# Antibody substitutions against a bacterial ABM domain-containing protein

The target was a bacterial ABM domain-containing protein: MFRVIYEWRVPVDKMDEFQKVWRSTTDSIHHTVEGALGSFMLNSIEKPEKVLTIAKWRSRQDWELFWENSNPEKMQKMREIAERISVESFDEIEDRTKS

The starting antibody Fv, numbered sequentially along each chain, was: VH: QVQLVQSGAEVKKPGASVKVSCKASGYIKYMDAFHWVRQAPGQGLEWMGRIYFRSGRTKYAPRLQDRVTMTRDTSTSTVYMELSSLRSEDTAVYYCARGSLLYPRDYYWGQGTTVTVSS VL: DVVMTQSPLSLPVTLGQPASISCKSSQSFLDSDGGSLINWFQQRPGQSPRRLIYEVSYRDSGVPDRFSGSGSGTDFTLKISRVEAEDVGVYYCMQSHNNLWTFGQGTRLEIK

Here is the predicted structure of the unmutated complex.
Amino acid sequence: MFRVIYEWRVPVDKMDEFQKVWRSTTDSIHHTVEGALGSFMLNSIEKPEKVLTIAKWRSRQDWELFWENSNPEKMQKMREIAERISVESFDEIEDRTKS
Amino acid sequence: QVQLVQSGAEVKKPGASVKVSCKASGYIKYMDAFHWVRQAPGQGLEWMGRIYFRSGRTKYAPRLQDRVTMTRDTSTSTVYMELSSLRSEDTAVYYCARGSLLYPRDYYWGQGTTVTVSS
Amino acid sequence: DVVMTQSPLSLPVTLGQPASISCKSSQSFLDSDGGSLINWFQQRPGQSPRRLIYEVSYRDSGVPDRFSGSGSGTDFTLKISRVEAEDVGVYYCMQSHNNLWTFGQGTRLEIK
């Protein structure tokens, strides 16, 4: 399983709008892109403008092809509201959380 | 200084090939793309193609796809554009440009490489 | 096959006056989930192109705020609120959808 963590700086007065745009973007990607398995969003308690969106992908290759084929336009509406600070990808080694 | 340094000027005869290099300084992010753009004297900008640095995947402008090859060397942070079967109309300044798929503000041009094709 | 068409191709302007350059795409970008990837470049005589605007309206680092971009669909505009002598050069619009670039023909801005 492959994970991608996006860090965002979201103005506090734009948080609701950002969540709405992210939901629409995530749903579109999940329905149209092979290997996209969804995303969830976290807002930092300590740093109110800090948001993480954490995507789940079937494989690294599926994520790489999405970016190379779909280009950055897929997330342009999110970038109109917030600043994307970083993108970092991970292989999931083990999940011992309760479902 | 510029973060993209291109190889020096070249003079070629018709029918030859030219290979221009573009060396990037600093860290190349995973999803960086390098584009090649040329400009004939007195003319506009013509996109030639692009290569994704890490994957090596390419796309070329249809007008040039049978004559252009783009490659990269990950160990030297260098990309190459080779144009074969040169004609006088290929006389131009050739630019490389680097952009990030993930960070739109990360954007850089090389200084340009003059290629002259003369009989 | 996207074609980007600029007008005017030659733009003489009096110092201190506004300037406006139009760019029209043969293909609409309104249906995209991500919006429009329209860029504007400045090329001063003897220099490499410099990006001024990306994603329709975002100024690149170090670009004066007298430059602004706008538009949607097929119609895009670069405006210079007050032309200065250093603004002489050729201006290009460019679309970058699917990381495939198409430039307009260029607009030569000159001080009259």

All structures and binding outcomes here are predictions, with no laboratory measurements behind them.

1. Heavy R57L + light L37R had a strongly negative predicted effect. In the starting design, heavy R57 in CDR-H2 formed a salt bridge with target E68, hydrogen-bonded to N69 and lay against L65, while light L37 in CDR-L1 rested on target E73. The variant could not be placed reliably on the target. Losing the salt bridge was one plausible cause, although either substitution could have been responsible.

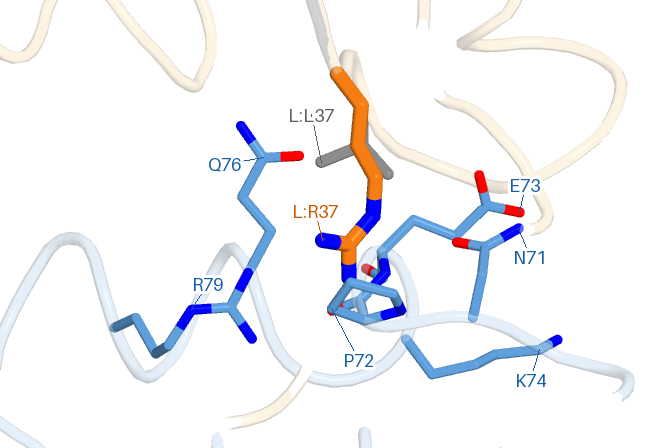
Light L37R, overlaid on the earlier design's pose near target N71, P72 and E73, with the old side chain gray, the new one orange and target residues blue. In every panel, a dashed line is a polar contact in that particular model; the description keeps to bonds found in a majority of the models.

2. With heavy Y52F + light L37D, predicted affinity rose. Removing the hydroxyl from heavy Y52 in CDR-H2 cost a hydrogen bond to the backbone of target E68, but the ring stayed against that residue. Light D37 sat against target P72, where the leucine had touched E73. Elsewhere, heavy R57 traded its bond to target N69 for a salt bridge with E64, and light H97 met target P72. These adjustments may have outweighed the lost bonds, though neither substitution was tested alone. This variant became the parent sequence.

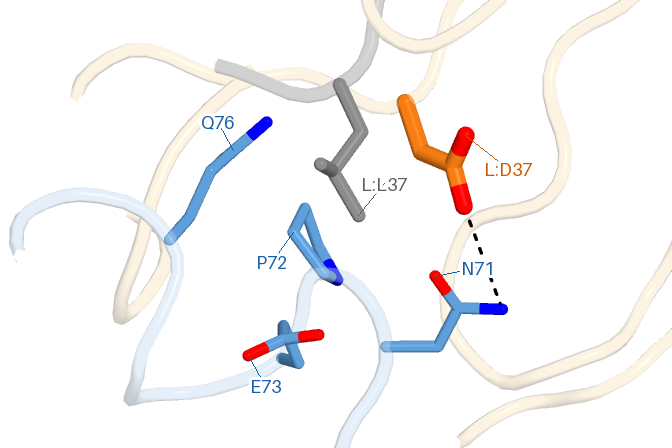
Light L37D beside target N71, P72, E73 and Q76.

3. Heavy F52I + heavy R57Q made the modelled interaction much weaker. Both CDR-H2 residues had leaned on target E68, and the arginine had paired with the charges of E64 and E68. No dependable binding arrangement emerged. Glutamine carries no charge and isoleucine has no flat ring, so the pair probably suited this acidic stretch of helix poorly.

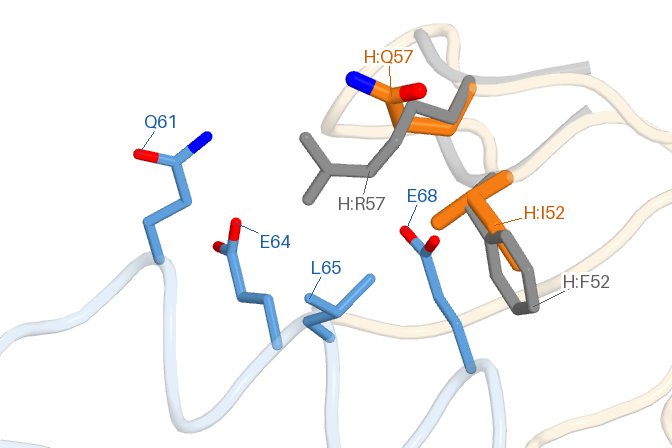
Heavy F52I + heavy R57Q with target Q61, E64, L65 and E68.

4. Light S36M + light H97E left predicted affinity about where it was. In CDR-L1, methionine only grazed target P72 and Q76, as serine had. In CDR-L3, histidine had rested on target P72, whereas glutamate just brushed N71 and P72. Neither original side chain appeared essential, and the substitutions were not kept.

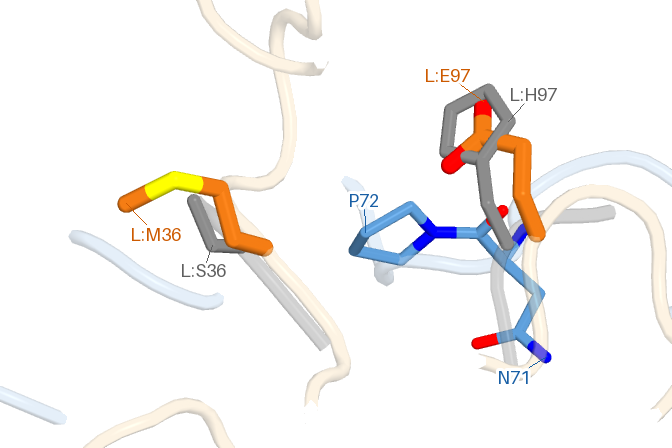
Light S36M + light H97E near target N71 and P72.

5. Predicted affinity fell sharply with light G35I + light E55M. The backbone of light G35 in CDR-L1 had hydrogen-bonded to target Q76. Light E55 in CDR-L2 had touched the same residue and formed a salt bridge with target R79, despite lying near the like charge of E73. The variant's placement was too uncertain to show new contacts. A branched side chain may have crowded the glycine site, and methionine could not have preserved the salt bridge.

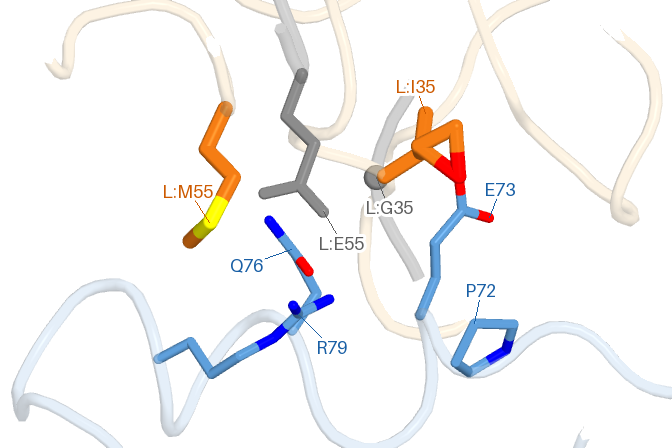
Light G35I + light E55M among target P72, E73, Q76 and R79.

6. Heavy R57K + light E55Y was expected to hurt binding badly. The replaced residues had made salt bridges at separate sites, heavy R57 with target E64 and E68, and light E55 with target R79. No trustworthy complex was obtained. Lysine keeps the positive charge but lacks the broad guanidinium group that helps arginine span neighbouring carboxylates. Because tyrosine also removed the light-chain charge, whether lysine alone would have served remained unknown.

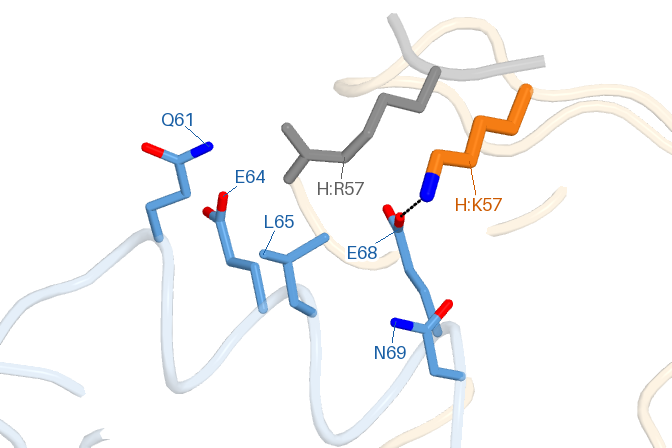
Heavy R57K alongside target E64, L65, E68 and N69.

7. The predicted effect of heavy Y30R was roughly neutral. This CDR-H1 tyrosine had lain against target R60, W63 and E64, hydrogen-bonding to R60 and E64. Arginine formed a salt bridge with target E64 but brought its positive charge close to R60, and heavy R57 lost its own bridge to E64. The gains and losses may have cancelled, and the parent sequence stayed as it was.

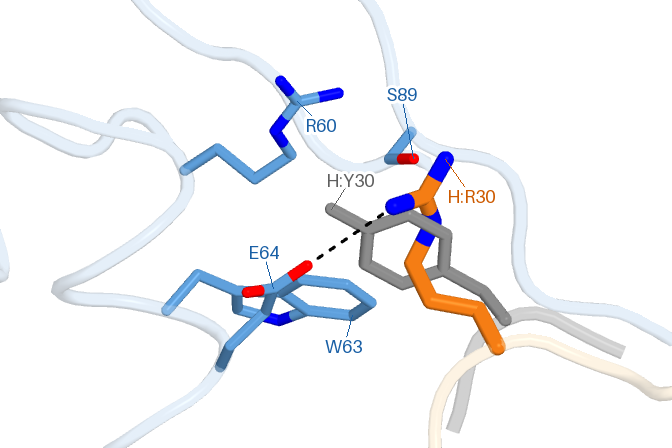
Heavy Y30R with target R60, W63, E64 and S89.

8. Heavy R105N made little difference to the modelled interaction. Neither arginine nor asparagine at this CDR-H3 position held a consistent contact with the target, which probably explained the tolerance. Nearby heavy Y103 stopped resting against target V87, at no evident cost. The substitution was not carried forward.

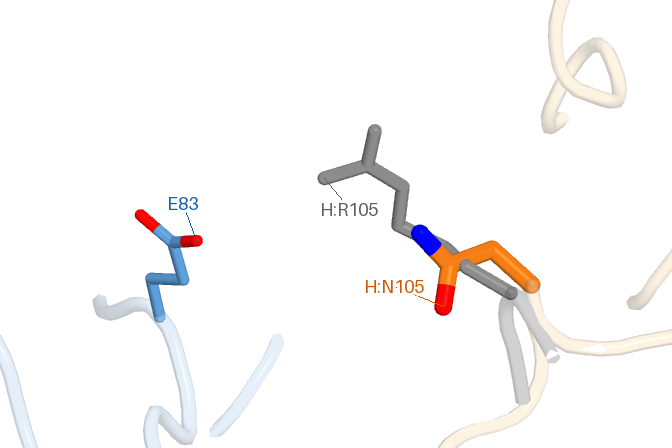
Heavy R105N shown with target E83.

9. Light D33R weakened the modelled interaction. The CDR-L1 aspartate had formed a salt bridge with K74 in the target's loop. Arginine still lay against that lysine, but now set one positive charge beside another, and light H97 also lost contact with target P72. As a lone substitution, this gave fairly direct evidence that the site favored a negative partner for K74.

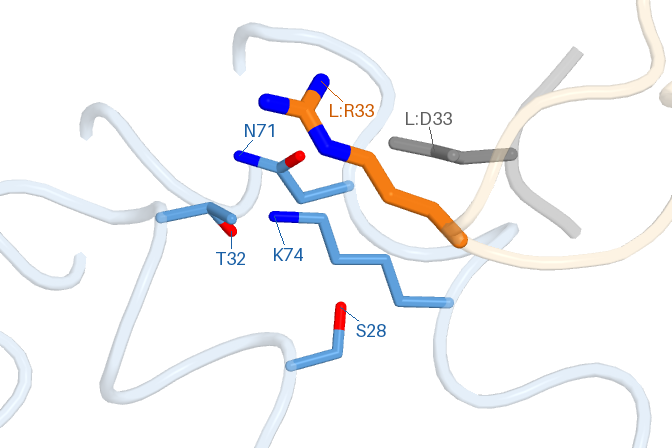
Light D33R near target S28, T32, N71 and K74.

10. For light G35K + light S96Y, the predicted effect was large and negative. Both original residues had hydrogen-bonded through their backbones, light G35 to target Q76 and light S96, in CDR-L3, to target N71. The variant had no well-defined position on the target. Backbone bonds require a close approach, which the much larger side chains may have obstructed at either site.

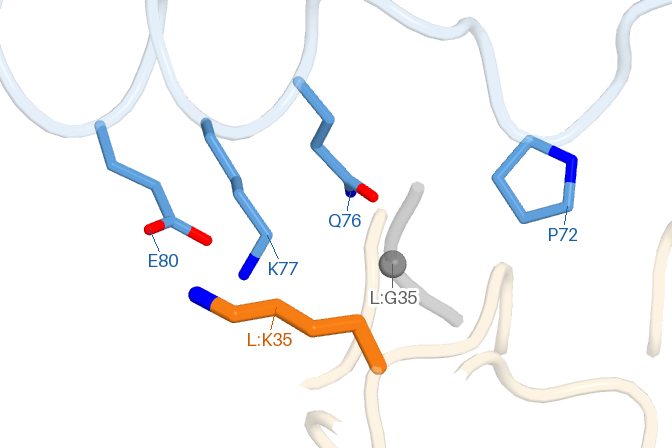
Light G35K, overlaid on the earlier design's pose, with target P72, Q76, K77 and E80.

11. Heavy Y30E raised predicted affinity by a large margin. Glutamate gave up the tyrosine's contacts with target E64 but stayed against W63, formed a salt bridge with R60 and hydrogen-bonded to S89 on a strand. Neighbouring heavy M31 also gained contact with target W67. Since arginine at heavy 30 had brought no benefit, the likely advantage was a charge that complemented target R60, together with the new bond to S89. This variant became the parent sequence.

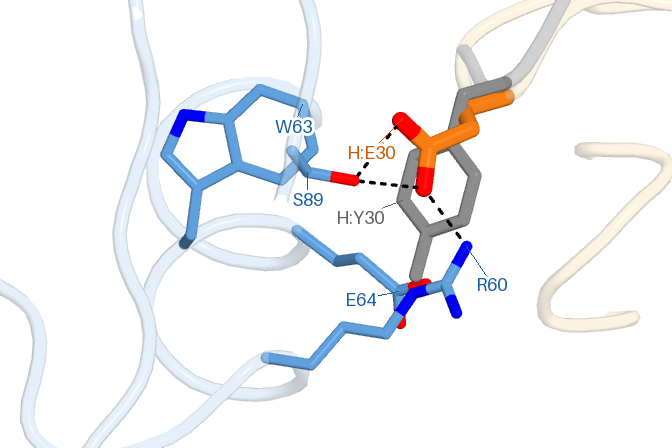
Heavy Y30E among target R60, W63, E64 and S89.

12. The modelled interaction became far weaker with heavy Y103I + light D37N. In CDR-H3, tyrosine had lain along target S86 and V87 and hydrogen-bonded to the V87 backbone. Isoleucine touched R84 and S86 but made no such bond. Light D37 had hydrogen-bonded to target N71 in the current parent sequence, whereas asparagine found no lasting partner, and light S96 and H97 lost their contacts with the same loop. A new salt bridge from heavy R105 to target E83 apparently could not offset losses on both chains.

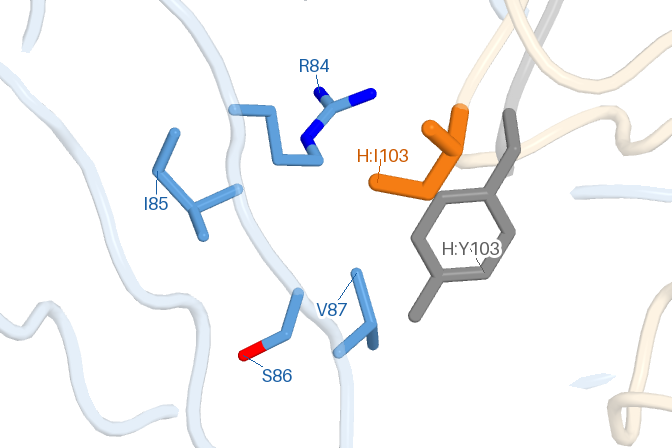
Heavy Y103I beside target R84, I85, S86 and V87.

13. Light S32T was expected neither to help nor to hurt. Serine at this CDR-L1 position had only skimmed target K77, and threonine made a similarly faint contact with P72. An extra methyl group at the fringe of the interface seemed to matter little, so the parent sequence was retained.

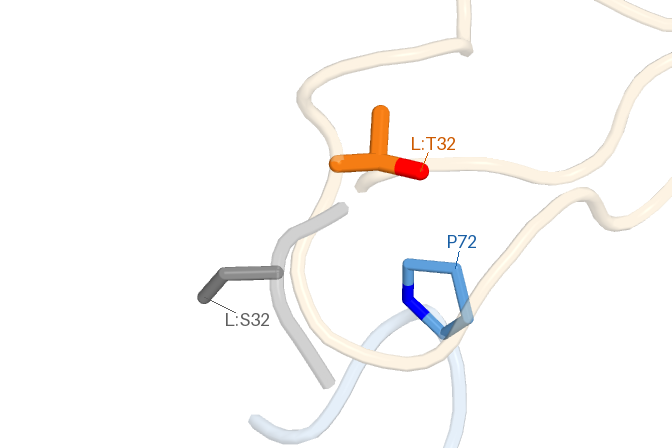
Light S32T near target P72, with the previous binder overlaid on the new pose.

14. With heavy F52L + heavy R54Y, predicted affinity fell. Leucine kept the phenylalanine's contact with target E68. Heavy R54, also in CDR-H2, had formed a salt bridge with target E64 while lying against the positively charged R60, but tyrosine held no stable contact. Heavy M31 came away from target W67 and E68, and heavy S55 lost its hydrogen bond to E68. Heavy E30 also ended up near target E64, so removing the arginine may have left these acidic groups poorly balanced, though the leucine could have contributed too.

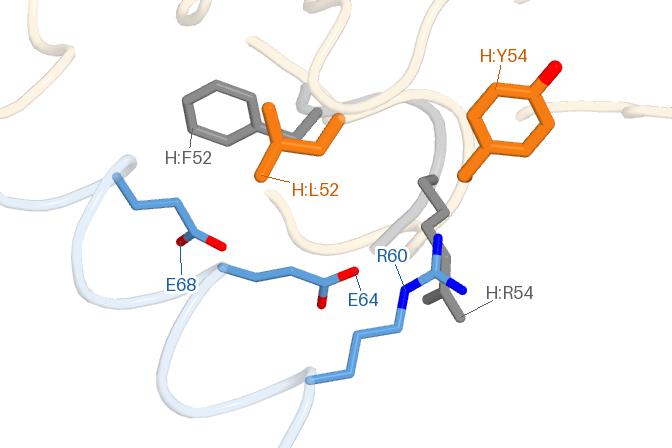
Heavy F52L + heavy R54Y with target R60, E64 and E68.

15. Heavy E30W + heavy F52K brought a steep drop in predicted affinity. The glutamate had engaged target R60, W63 and S89, and the phenylalanine had rested on E68. The new complex was too uncertain for its contacts to be read. Tryptophan could not have replaced the salt bridge to R60, and any attraction between lysine and the acidic helix was evidently not enough to compensate.

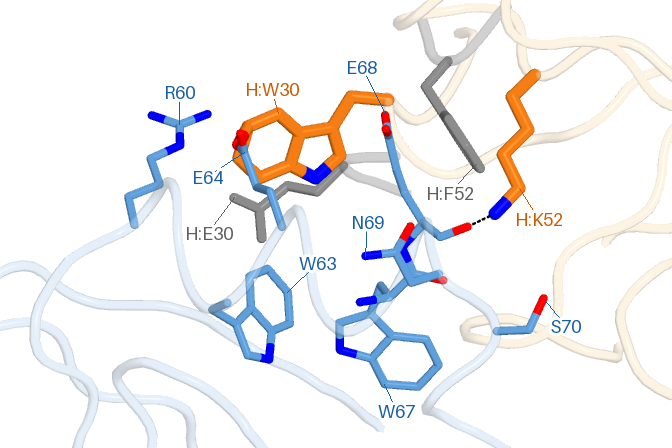
Heavy E30W + heavy F52K near target R60, W63, E64, W67 and E68.

16. Light D31S + light G35D was expected to hurt considerably. Light 31 in CDR-L1 had no persistent target contact before or after. At light 35, aspartate lost the glycine's backbone bond to target Q76 and scarcely reached that residue. Light D37 and S96 also lost their bonds to target N71, and light H97 left P72. This pattern suggested that replacing glycine disturbed the fit against the target's loop, although light D31 might have had an indirect structural role.

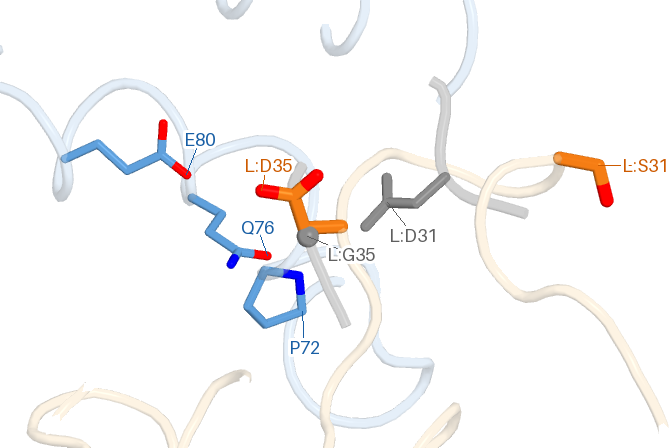
Light D31S + light G35D with target P72, Q76 and E80.

17. Heavy E30Y + light S96D greatly weakened the modelled interaction. The restored tyrosine again lay against target R60, W63 and E64 and hydrogen-bonded to E64, giving up the R60 salt bridge and the S89 bond. Light D96 lost the serine's backbone bond to target N71, and light D37 and H97 also disengaged from that loop. Undoing the substitution from variant 11 probably explained much of the decline, leaving the aspartate's share unclear.

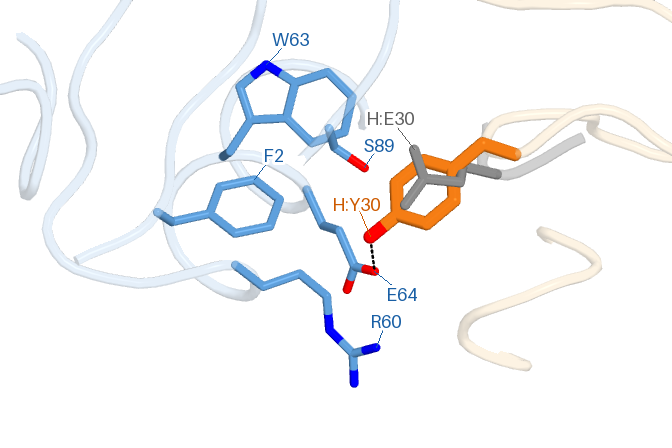
Heavy E30Y alongside target R60, W63, E64 and S89.

18. Light H97L + light N98K had a positive predicted effect. Light L97 exchanged the histidine's contact with target P72 for a backbone hydrogen bond to N71, while light K98 kept the existing bond between its backbone and that of N71. Light N99 gained a backbone bond to N71, light S96 now bonded to it through its side chain, and the light S36 backbone reached target Q76. The benefit seemed to come from how the light-chain loops settled, and could not be assigned to either substitution alone. Both were kept.

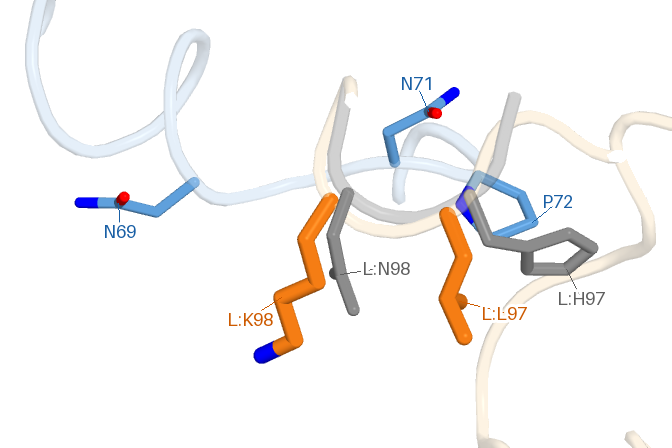
Light H97L + light N98K beside target N69, N71 and P72.

Variant 18 was the best design overall, with predicted binding far stronger than at the start. It carried heavy Y30E + heavy Y52F + light L37D + light H97L + light N98K, and its interface was modelled with confidence.

Its sequence was: VH: QVQLVQSGAEVKKPGASVKVSCKASGYIKEMDAFHWVRQAPGQGLEWMGRIFFRSGRTKYAPRLQDRVTMTRDTSTSTVYMELSSLRSEDTAVYYCARGSLLYPRDYYWGQGTTVTVSS VL: DVVMTQSPLSLPVTLGQPASISCKSSQSFLDSDGGSDINWFQQRPGQSPRRLIYEVSYRDSGVPDRFSGSGSGTDFTLKISRVEAEDVGVYYCMQSLKNLWTFGQGTRLEIK

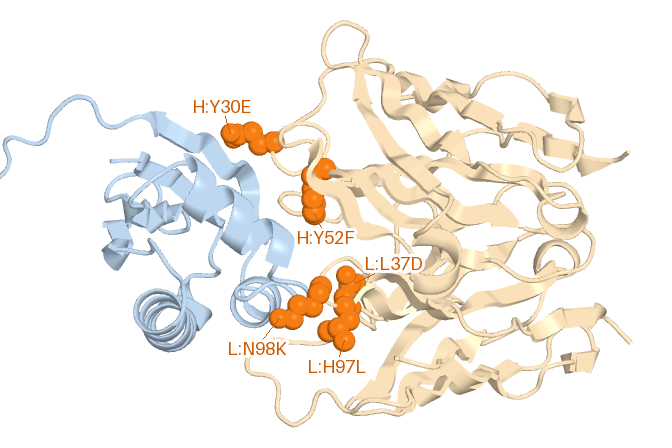
The whole final complex, with the target pale blue, the binder pale orange and side chains that differ from the start as orange spheres.

Along the target's helix from R60 to E68, the predictions favored matched charges around a hydrophobic patch. The clearest preference was glutamate at heavy 30, facing target R60 and S89. Arginine at heavy 57 paired with target E64 and E68, while heavy F52 and S55 offered E68 a ring and a hydrogen bond. Heavy M31, L101 and L102 covered target W67, with L102 also reaching W63, though these positions were never varied. Beside the helix, tyrosine at heavy 103 supplied a hydrogen bond to the target's strand at V87.

From target N71 to R79, the predictions favored acidic side chains and a close backbone fit. Light D33 paired with target K74, light E55 with R79, and light D37 hydrogen-bonded to N71. Glycine at light 35 bonded to target Q76, and light 96 to 99 gathered around N71, with serine, leucine and lysine at light 96, 97 and 98 in the best design. Light 32, light 36 and heavy 105 tolerated the substitutions tried.

The predictions argued directly against arginine at light 33. They also disfavored enlarging light G35 or S96, removing the rings at heavy 52 or 103, and replacing heavy R54, heavy R57, light D37 or light E55. Those warnings came from paired substitutions, so each was less certain for any one position.